Side-chain replacements in a minibinder against an archaeal DUF47 protein

The surface that this 80-residue minibinder covered on its target, a DUF47 domain-containing protein from Archaea, was mostly helical: a hydrophobic patch bordered by charged side chains, a proline-containing loop and the target's N-terminus. All structures and effects on binding described here were computed, so they are plausible estimates and not measurements.

Target sequence: MELTKKFREYISLYANGNLEEASKCYEEIFKLEREADDEKERIISEVSRGPFHPLDREDIIRLVLSMDDIAANLKSASRKLLYSNPSEAPDEVKKGLIELTKLLEEIVSRLGETLDALISGSKETLKLADLVERKEEEIDEFRHELIAKILEWGDSAKRLSRVLIVKEAVENIEAASDKAEDVADVIRSIVAVGPL

Starting binder sequence: MSKEEILKRVEELKEEAEEAIKNVKEFKSTEDAIEKADKLRDEVRKLEEDAGDDEEILRALAYVTWLLTWLRYVFLMRIL

In silico complex, binder last:
């Protein structure tokens, strides 16, 4: 959860105009995303070796690629926002960014619970995976509302580039939540086949 | 190594992996946790070489491999 918590800190700093502090926070996000990418490479390398693995190799690869995409999207969003001054954005847009990021932390937390349940062989695994899906539906609905406010801003904005950067960051955050749901779908597939 | 010695070491690796999964939140840094998993994985590789075609040993090592895979996913989730 370190990356998601750091991203929430980043968005709060950014939305409050603390750009120097947000830039330092981005450096931590960059490091954490690199660590996630390195761990992905270790998992893929290990699954490619040896004659026996108890899980289907395709499921292992799908799972880790989707998890890494969460990190990649959050790094991408934080990097893009560094090119934009938040003072041009309406308060509703900045508040929306903060709330969307809170919802993202919630879905990633639920995904962690779902993975823990899978590993422990809990009968709650499928129920937890369904809650991840329902949280993603909530995030997608909130995203639609936020995009509408961003487009209204765009109609009167001084610089269109600032609107586009914020919109792209919102799309990255929603893409990260989509990847969390994709991970939950892979977990459902693993449970259905019964490898544990 | 004798078959008995190999199986004893596999059981020790299994216990180390299980303890690491149980206590993953107690690692001070992600780097320490990754280093632990790497060391355990290297030992599994060495024992796979010593096991040859012995199905009992290979099956026990496959279980340890499964534990080490989950350990890496728990670390990845902690990063996220």
């Amino acid at each position: 959860m370190e990356l998601t918590k750091k991203f929430r800190e980043y968005i709060s700093l950014y939305a409050n105009g603390n750009l120097e502090e947000a830039s330092k926070c981005y450096e931590e996000i960059f490091k954490l995303e690199r660590e996630a990418d390195d761990e992905k490479e270790r998992i893929i390398s290990e699954v490619s070796r040896g004659p026996f693995h108890p899980l289907d190799r395709e499921d292992i690869i799908r799972l880790v690629l989707s998890m890494d995409d969460i990190a990649a999207n959050l790094k991408s969003a934080s990097r893009k926002l560094l090119y934009s001054n938040p003072s041009e954005a309406p308060d509703e847009v900045k508040k929306g960014l903060i709330e969307l990021t809170k919802l993202l932390e919630e879905i990633v937390s639920r995904l962690g619970e779902t993975l823990d349940a899978l590993i422990s062989g809990s009968k709650e695994t499928l129920k937890l995976a369904d809650l991840v899906e329902r949280k993603e539906e909530e995030i997608d609905e909130f995203r639609h509302e936020l995009i509408a406010k961003i487009l209204e801003w765009g109609d009167s904005a001084k610089r269109l580039s600032r609107v586009l950067i914020v919109k792209e960051a919102v799309e990255n955050i929603e893409a990260a939540s989509d990847k969390a749901e994709d991970v939950a779908d892979v977990i459902r597939s693993i449970v259905a086949v019964g490898p544990l | 190594m004798s078959k008995e010695e190999i199986l004893k070491r596999v059981e020790e690796l299994k216990e180390e992996a299980e303890e690491a999964i149980k206590n993953v939140k107690e690692f001070k840094s992600t780097e320490d946790a990754i280093e632990k998993a790497d060391k355990l994985r290297d030992e599994v590789r060495k024992l796979e070489e010593d096991a040859g075609d012995d199905e009992e040993i290979l099956r026990a090592l496959a279980y340890v491999t499964w534990l080490l895979t989950w350990l890496r996913y728990v670390f990845l989730m902690r990063i996220l």

The binder's third helix and tail made most of the starting contacts. Its Trp66 lay against the target loop, while Trp70, Tyr73, Leu76 and Met77 covered the hydrophobic patch. Binder Arg72 formed salt bridges with target Glu39 and Glu46, and binder residues 77 to 80 made backbone hydrogen bonds with the target's first four residues. Each mutant was made from and compared with the baseline, meaning the best design up to that point.

Mutant 1. Binder tryptophan 66, which rested on target Pro54 and Leu55, was changed to phenylalanine. The modelled interaction got stronger, and this mutant became the baseline. Phe66 kept both contacts and added target His53, while binder Glu48 paired with target Arg49 and binder Glu55 and Arg59 reached target Phe52. The smaller ring may have let the helix settle more closely against the loop.

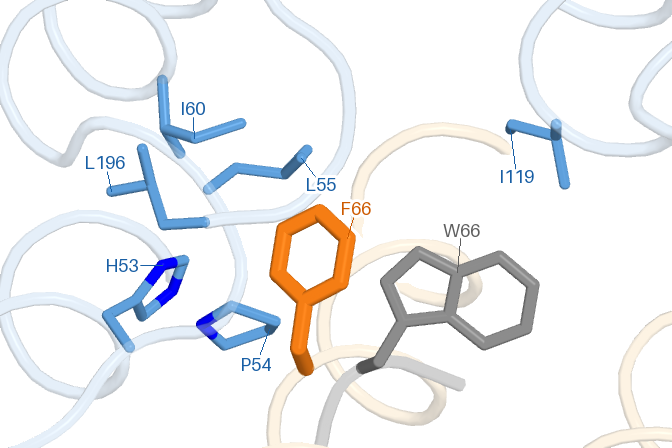
Tryptophan 66 to phenylalanine beside target His53, Pro54 and Leu55, with the old side chain gray, the new one orange and target residues blue. Dashes in these pictures mark polar contacts in a single prediction; the description keeps to bonds found in a majority of the models.

Mutant 2. The replacement was tyrosine 73 to isoleucine. The tyrosine had touched target Ile43, Ile60, Leu63, Val64 and Met67 and hydrogen-bonded to the target backbone. Predicted affinity stayed about the same, so the baseline kept Tyr73. Isoleucine exchanged target Ile43 for Leu115 and gave up the hydrogen bonds, and the binder's contacts with target Arg49 and Phe52 disappeared. Gains and losses may have cancelled.

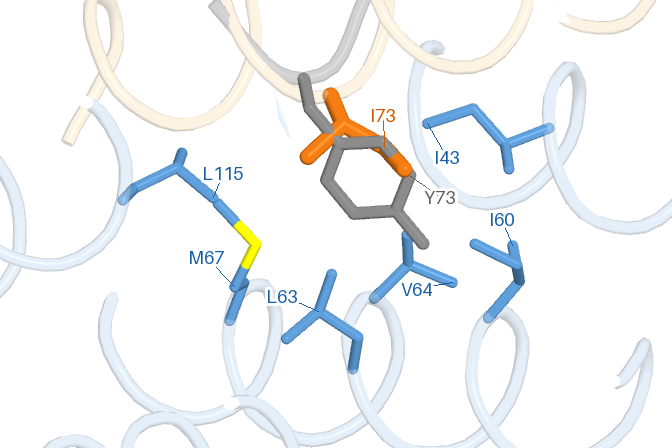
Tyrosine 73 to isoleucine among target Ile43, Ile60, Leu63, Val64, Met67 and Leu115.

Mutant 3. Binder tryptophan 70, spanning target Leu55, Ile60, Leu63, Leu118 and Ile119, was changed to isoleucine. This was a poorer predicted binder and was set aside. Of those five partners, only Ile119 remained. Although isoleucine is hydrophobic too, it was probably too small to bridge a surface that the broad indole ring had covered.

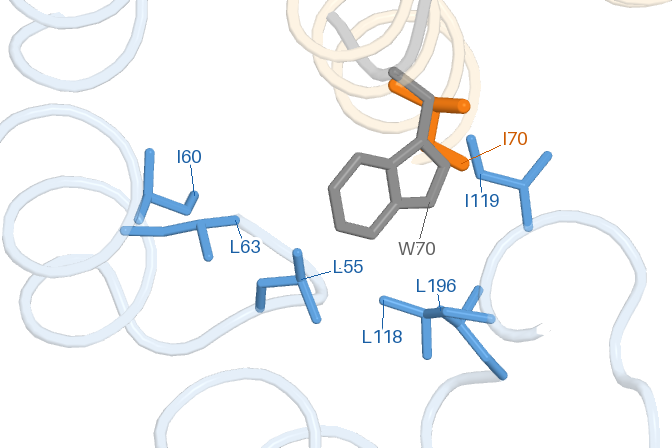
Tryptophan 70 to isoleucine, with target Leu55, Ile60, Leu63, Leu118 and Ile119.

Mutant 4. Changing glutamate 55 to aspartate shortened a binder side chain that lay against target Phe52. Predicted affinity decreased, and Glu55 stayed. Aspartate found no lasting contact, and salt bridges to target Glu46 and Arg49 were lost elsewhere. Since the charge was unchanged, the shorter reach or aspartate's lower preference for helices may have been responsible.

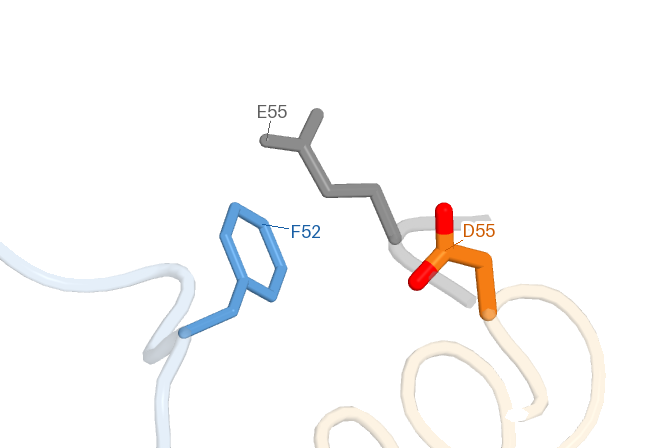
Glutamate 55 to aspartate near target Phe52.

Mutant 5. Binder isoleucine 79 was changed to tyrosine. It had sat against target Glu35 and Ala36, with its backbone hydrogen-bonded to target Glu2 and Leu3. The replacement was expected to hurt and was not kept. Tyrosine retained the side-chain contacts but lost the bond to Glu2, suggesting that the larger ring disturbed the alignment of the two backbones.

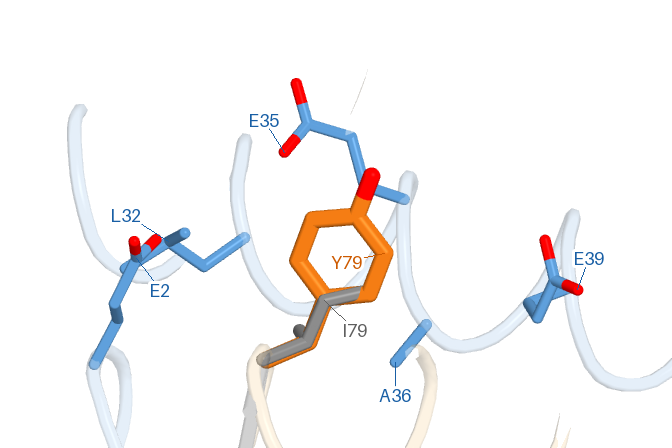
Isoleucine 79 to tyrosine beside target Glu2, Leu32, Glu35 and Ala36.

Mutant 6. Binder threonine 69, a hydrogen-bond partner of target Glu46, was changed to tyrosine. The modelled interaction was about as strong as before, and the baseline stood. The ring reached target Ile43, Glu46, Pro54 and Ile60, but binder Phe66 lost target His53 and binder Trp70 lost target Leu63. The added packing seemed to come at its neighbors' expense.

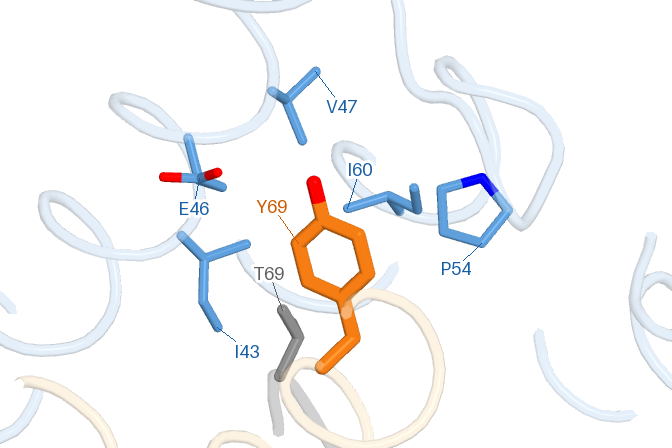
Threonine 69 to tyrosine among target Ile43, Glu46, Pro54 and Ile60.

Mutant 7. The replacement of threonine 65 to tryptophan enlarged a binder residue that only grazed target Glu46 and Arg49. The modelled interaction got weaker, so Thr65 remained. Tryptophan lay against target Glu46, Gly50 and Pro51 and hydrogen-bonded to the Glu46 backbone. However, binder Glu55 and Leu58 left target Phe52, and binder Thr69 lost its hydrogen bond, so the bulky ring may have shifted this stretch of helix.

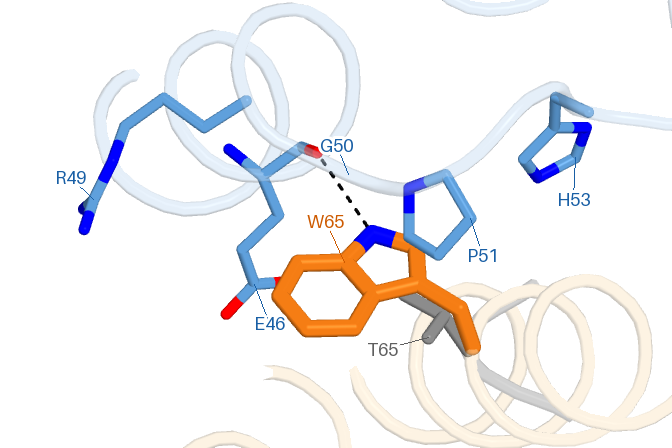
Threonine 65 to tryptophan near target Glu46, Arg49, Gly50 and Pro51.

Mutant 8. Binder phenylalanine 66, in contact with target His53, Pro54 and Leu55, was changed to histidine. This was expected to reduce affinity, and Phe66 was retained. Histidine touched only Pro54, and contacts with target Glu46, Arg49 and Phe52 were lost elsewhere. A smaller, more polar ring was probably less suited to the loop's nonpolar face.

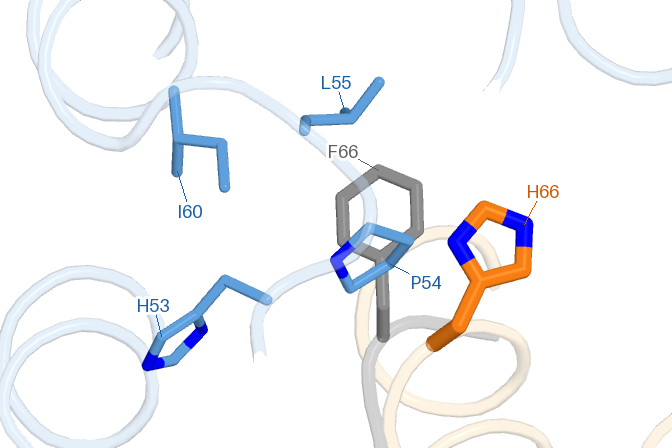
Phenylalanine 66 to histidine beside target His53, Pro54 and Leu55.

Mutant 9. At the binder's C-terminus, leucine 80 was changed to tryptophan. Its side chain had nestled against target Met67 and Ala71, and its backbone had bonded to target Leu3 and Thr4. Predicted affinity decreased sharply, and the mutant was dropped. No reliable bound arrangement emerged, so the new contacts could not be read. Plausibly, tryptophan did not fit the leucine's space and disrupted the adjoining backbone pairing.

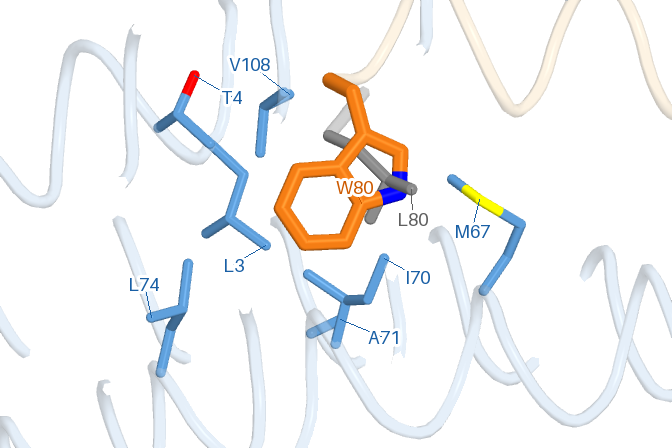
Leucine 80 to tryptophan, with target Leu3, Thr4, Met67, Ile70 and Ala71.

Mutant 10. Binder phenylalanine 75, which only brushed target Glu39, was changed to isoleucine. The result was a better predicted binder and became the baseline. Ile75 made firmer contact with Glu39. On the binder's second helix, Thr30 gained a hydrogen bond to target Glu35, and Glu31 a salt bridge to target Lys31, though a few other contacts were lost. Removing the ring may have let that helix approach the target.

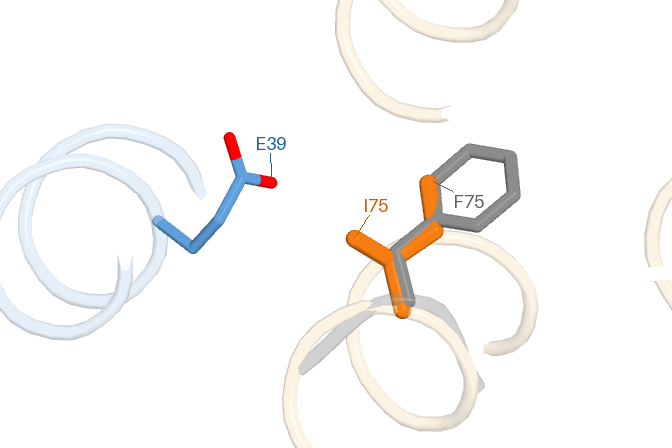
Phenylalanine 75 to isoleucine next to target Glu39.

Mutant 11. Binder threonine 69, which in this baseline touched and hydrogen-bonded to target His53, was changed to isoleucine. Predicted affinity hardly moved, and Thr69 stayed. Isoleucine lay against target Glu46 and His53 without the hydrogen bond. Together with the tyrosine mutant, this suggested a position tolerant of quite different side chains.

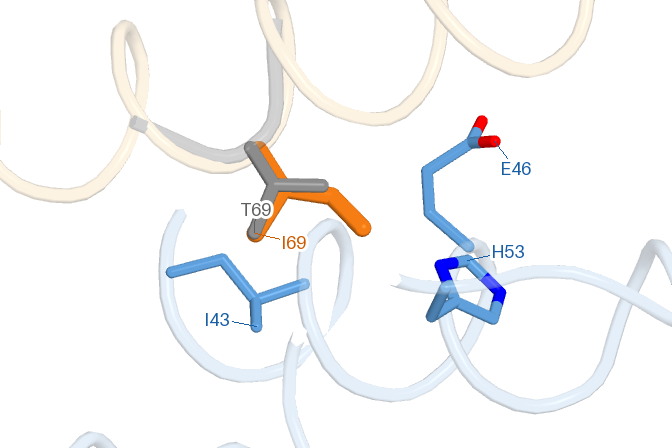
Threonine 69 to isoleucine near target Ile43, Glu46 and His53.

Mutant 12. Changing leucine 58 to glycine removed a binder side chain that made only glancing contact with target Phe52. This was expected neither to help nor to hurt, and the baseline was unchanged. Glycine had no persistent target contact, so the leucine had probably contributed little to the interface.

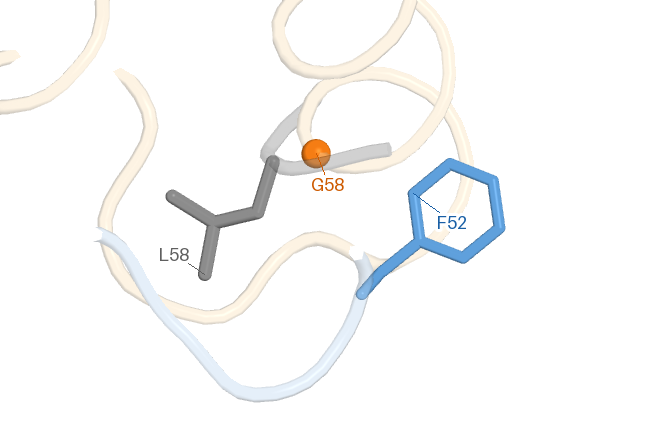
Leucine 58 to glycine near target Phe52.

Mutant 13. Binder isoleucine 75, resting against target Glu39, was changed to glutamine. The modelled interaction weakened, so Ile75 was kept. Glutamine still touched Glu39 and some contacts appeared elsewhere, but the links from binder Thr30 and Glu31 to the target vanished. A compact, branched hydrophobic residue may have positioned the second helix better than either glutamine or phenylalanine.

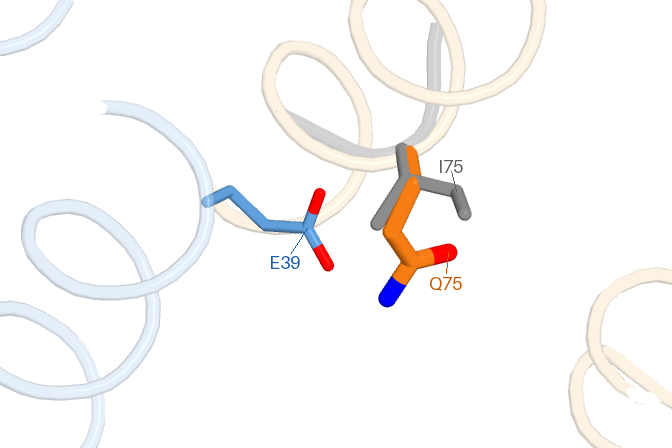
Isoleucine 75 to glutamine next to target Glu39.

Mutant 14. Tyrosine 73 to isoleucine was tried on the baseline carrying Ile75, where the tyrosine touched target Ile43, Leu63, Val64 and Met67 and bonded to the backbone of target Ile60. Predicted affinity increased, and the replacement was carried forward. Ile73 contacted target Leu63, Val64, Met67 and Leu115. Binder Lys25 gained a salt bridge to target Asp116, and binder Thr30 and Trp70 reached target Glu2 and Leu63, respectively. The same replacement had been neutral in mutant 2, so its value apparently depended on position 75, perhaps through the way the binder sat on the target.

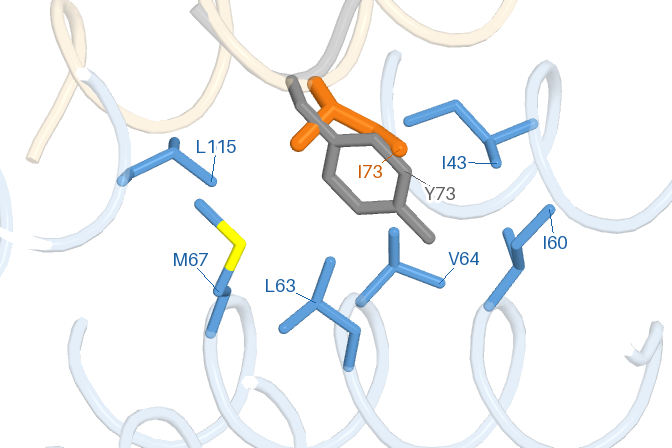
Tyrosine 73 to isoleucine, with target Leu63, Val64, Met67 and Leu115.

Mutant 15. Binder leucine 76, which touched target Ala36, Val64 and Met67, was changed to valine. The mutant was a comparable predicted binder, and Leu76 remained. Valine kept Met67 and met target Glu39 in place of the other two. The site seemed able to accept a smaller aliphatic side chain.

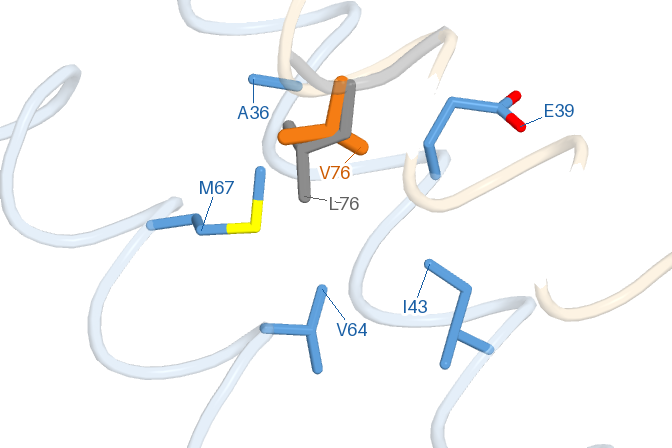
Leucine 76 to valine among target Ala36, Glu39, Val64 and Met67.

Mutant 16. Binder phenylalanine 66, now against target Pro54, Leu55 and Leu196, was changed to tyrosine. Predicted affinity was essentially unchanged, and the baseline kept Phe66. Tyrosine retained only Leu196, so the contacts did not explain why it fared as well.

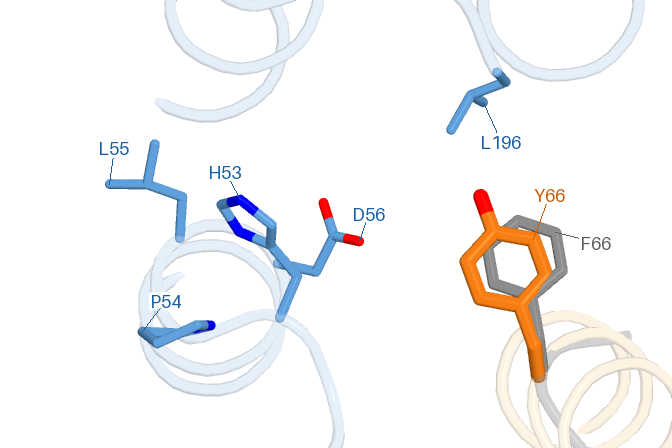
Phenylalanine 66 to tyrosine beside target Pro54, Leu55 and Leu196.

The best design overall was mutant 14, a far better predicted binder than the start, with a confidently modelled interface. It combined tryptophan 66 to phenylalanine, phenylalanine 75 to isoleucine and tyrosine 73 to isoleucine.

Final binder sequence: MSKEEILKRVEELKEEAEEAIKNVKEFKSTEDAIEKADKLRDEVRKLEEDAGDDEEILRALAYVTFLLTWLRIVILMRIL

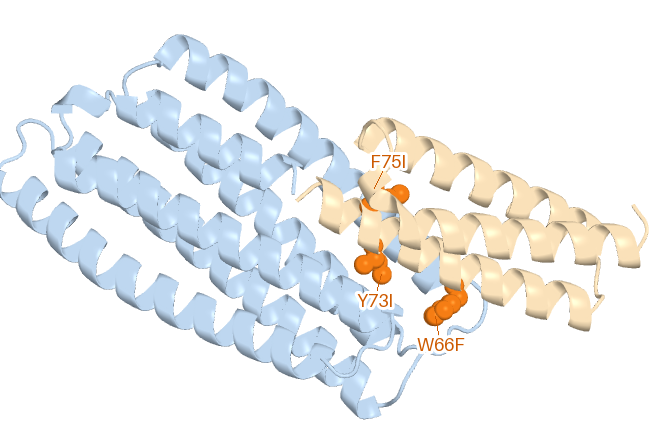
The whole final complex, with the target pale blue, the binder pale orange and the side chains that differ from the start as orange spheres.

For this target, the predictions favored a helix with a hydrophobic face, ending in a tail that paired with the target's N-terminal backbone. Binder position 70 called for a broad ring such as tryptophan, reaching from target Leu55 to Leu118 and Ile119. Binder Ile73, Leu76 and Met77 covered the patch around target Met67, although valine served equally at 76 and Met77 was never varied. At binder position 66, a six-membered aromatic ring was preferred to tryptophan or histidine. Isoleucine was favored at 75, and only alongside it did isoleucine outperform tyrosine at 73. In the tail, aliphatic Ile79 and Leu80 were preferred, while salt bridges to target Lys31, Glu39, Glu46 and Asp116 lined the rim.

The predictions argued against large aromatic residues at binder positions 65, 79 and especially 80, against shrinking Trp70 or shortening Glu55, and against glutamine at 75. Binder positions 58 and 69 tolerated the replacements tried but offered no predicted gain, even when the new side chain touched more of the target.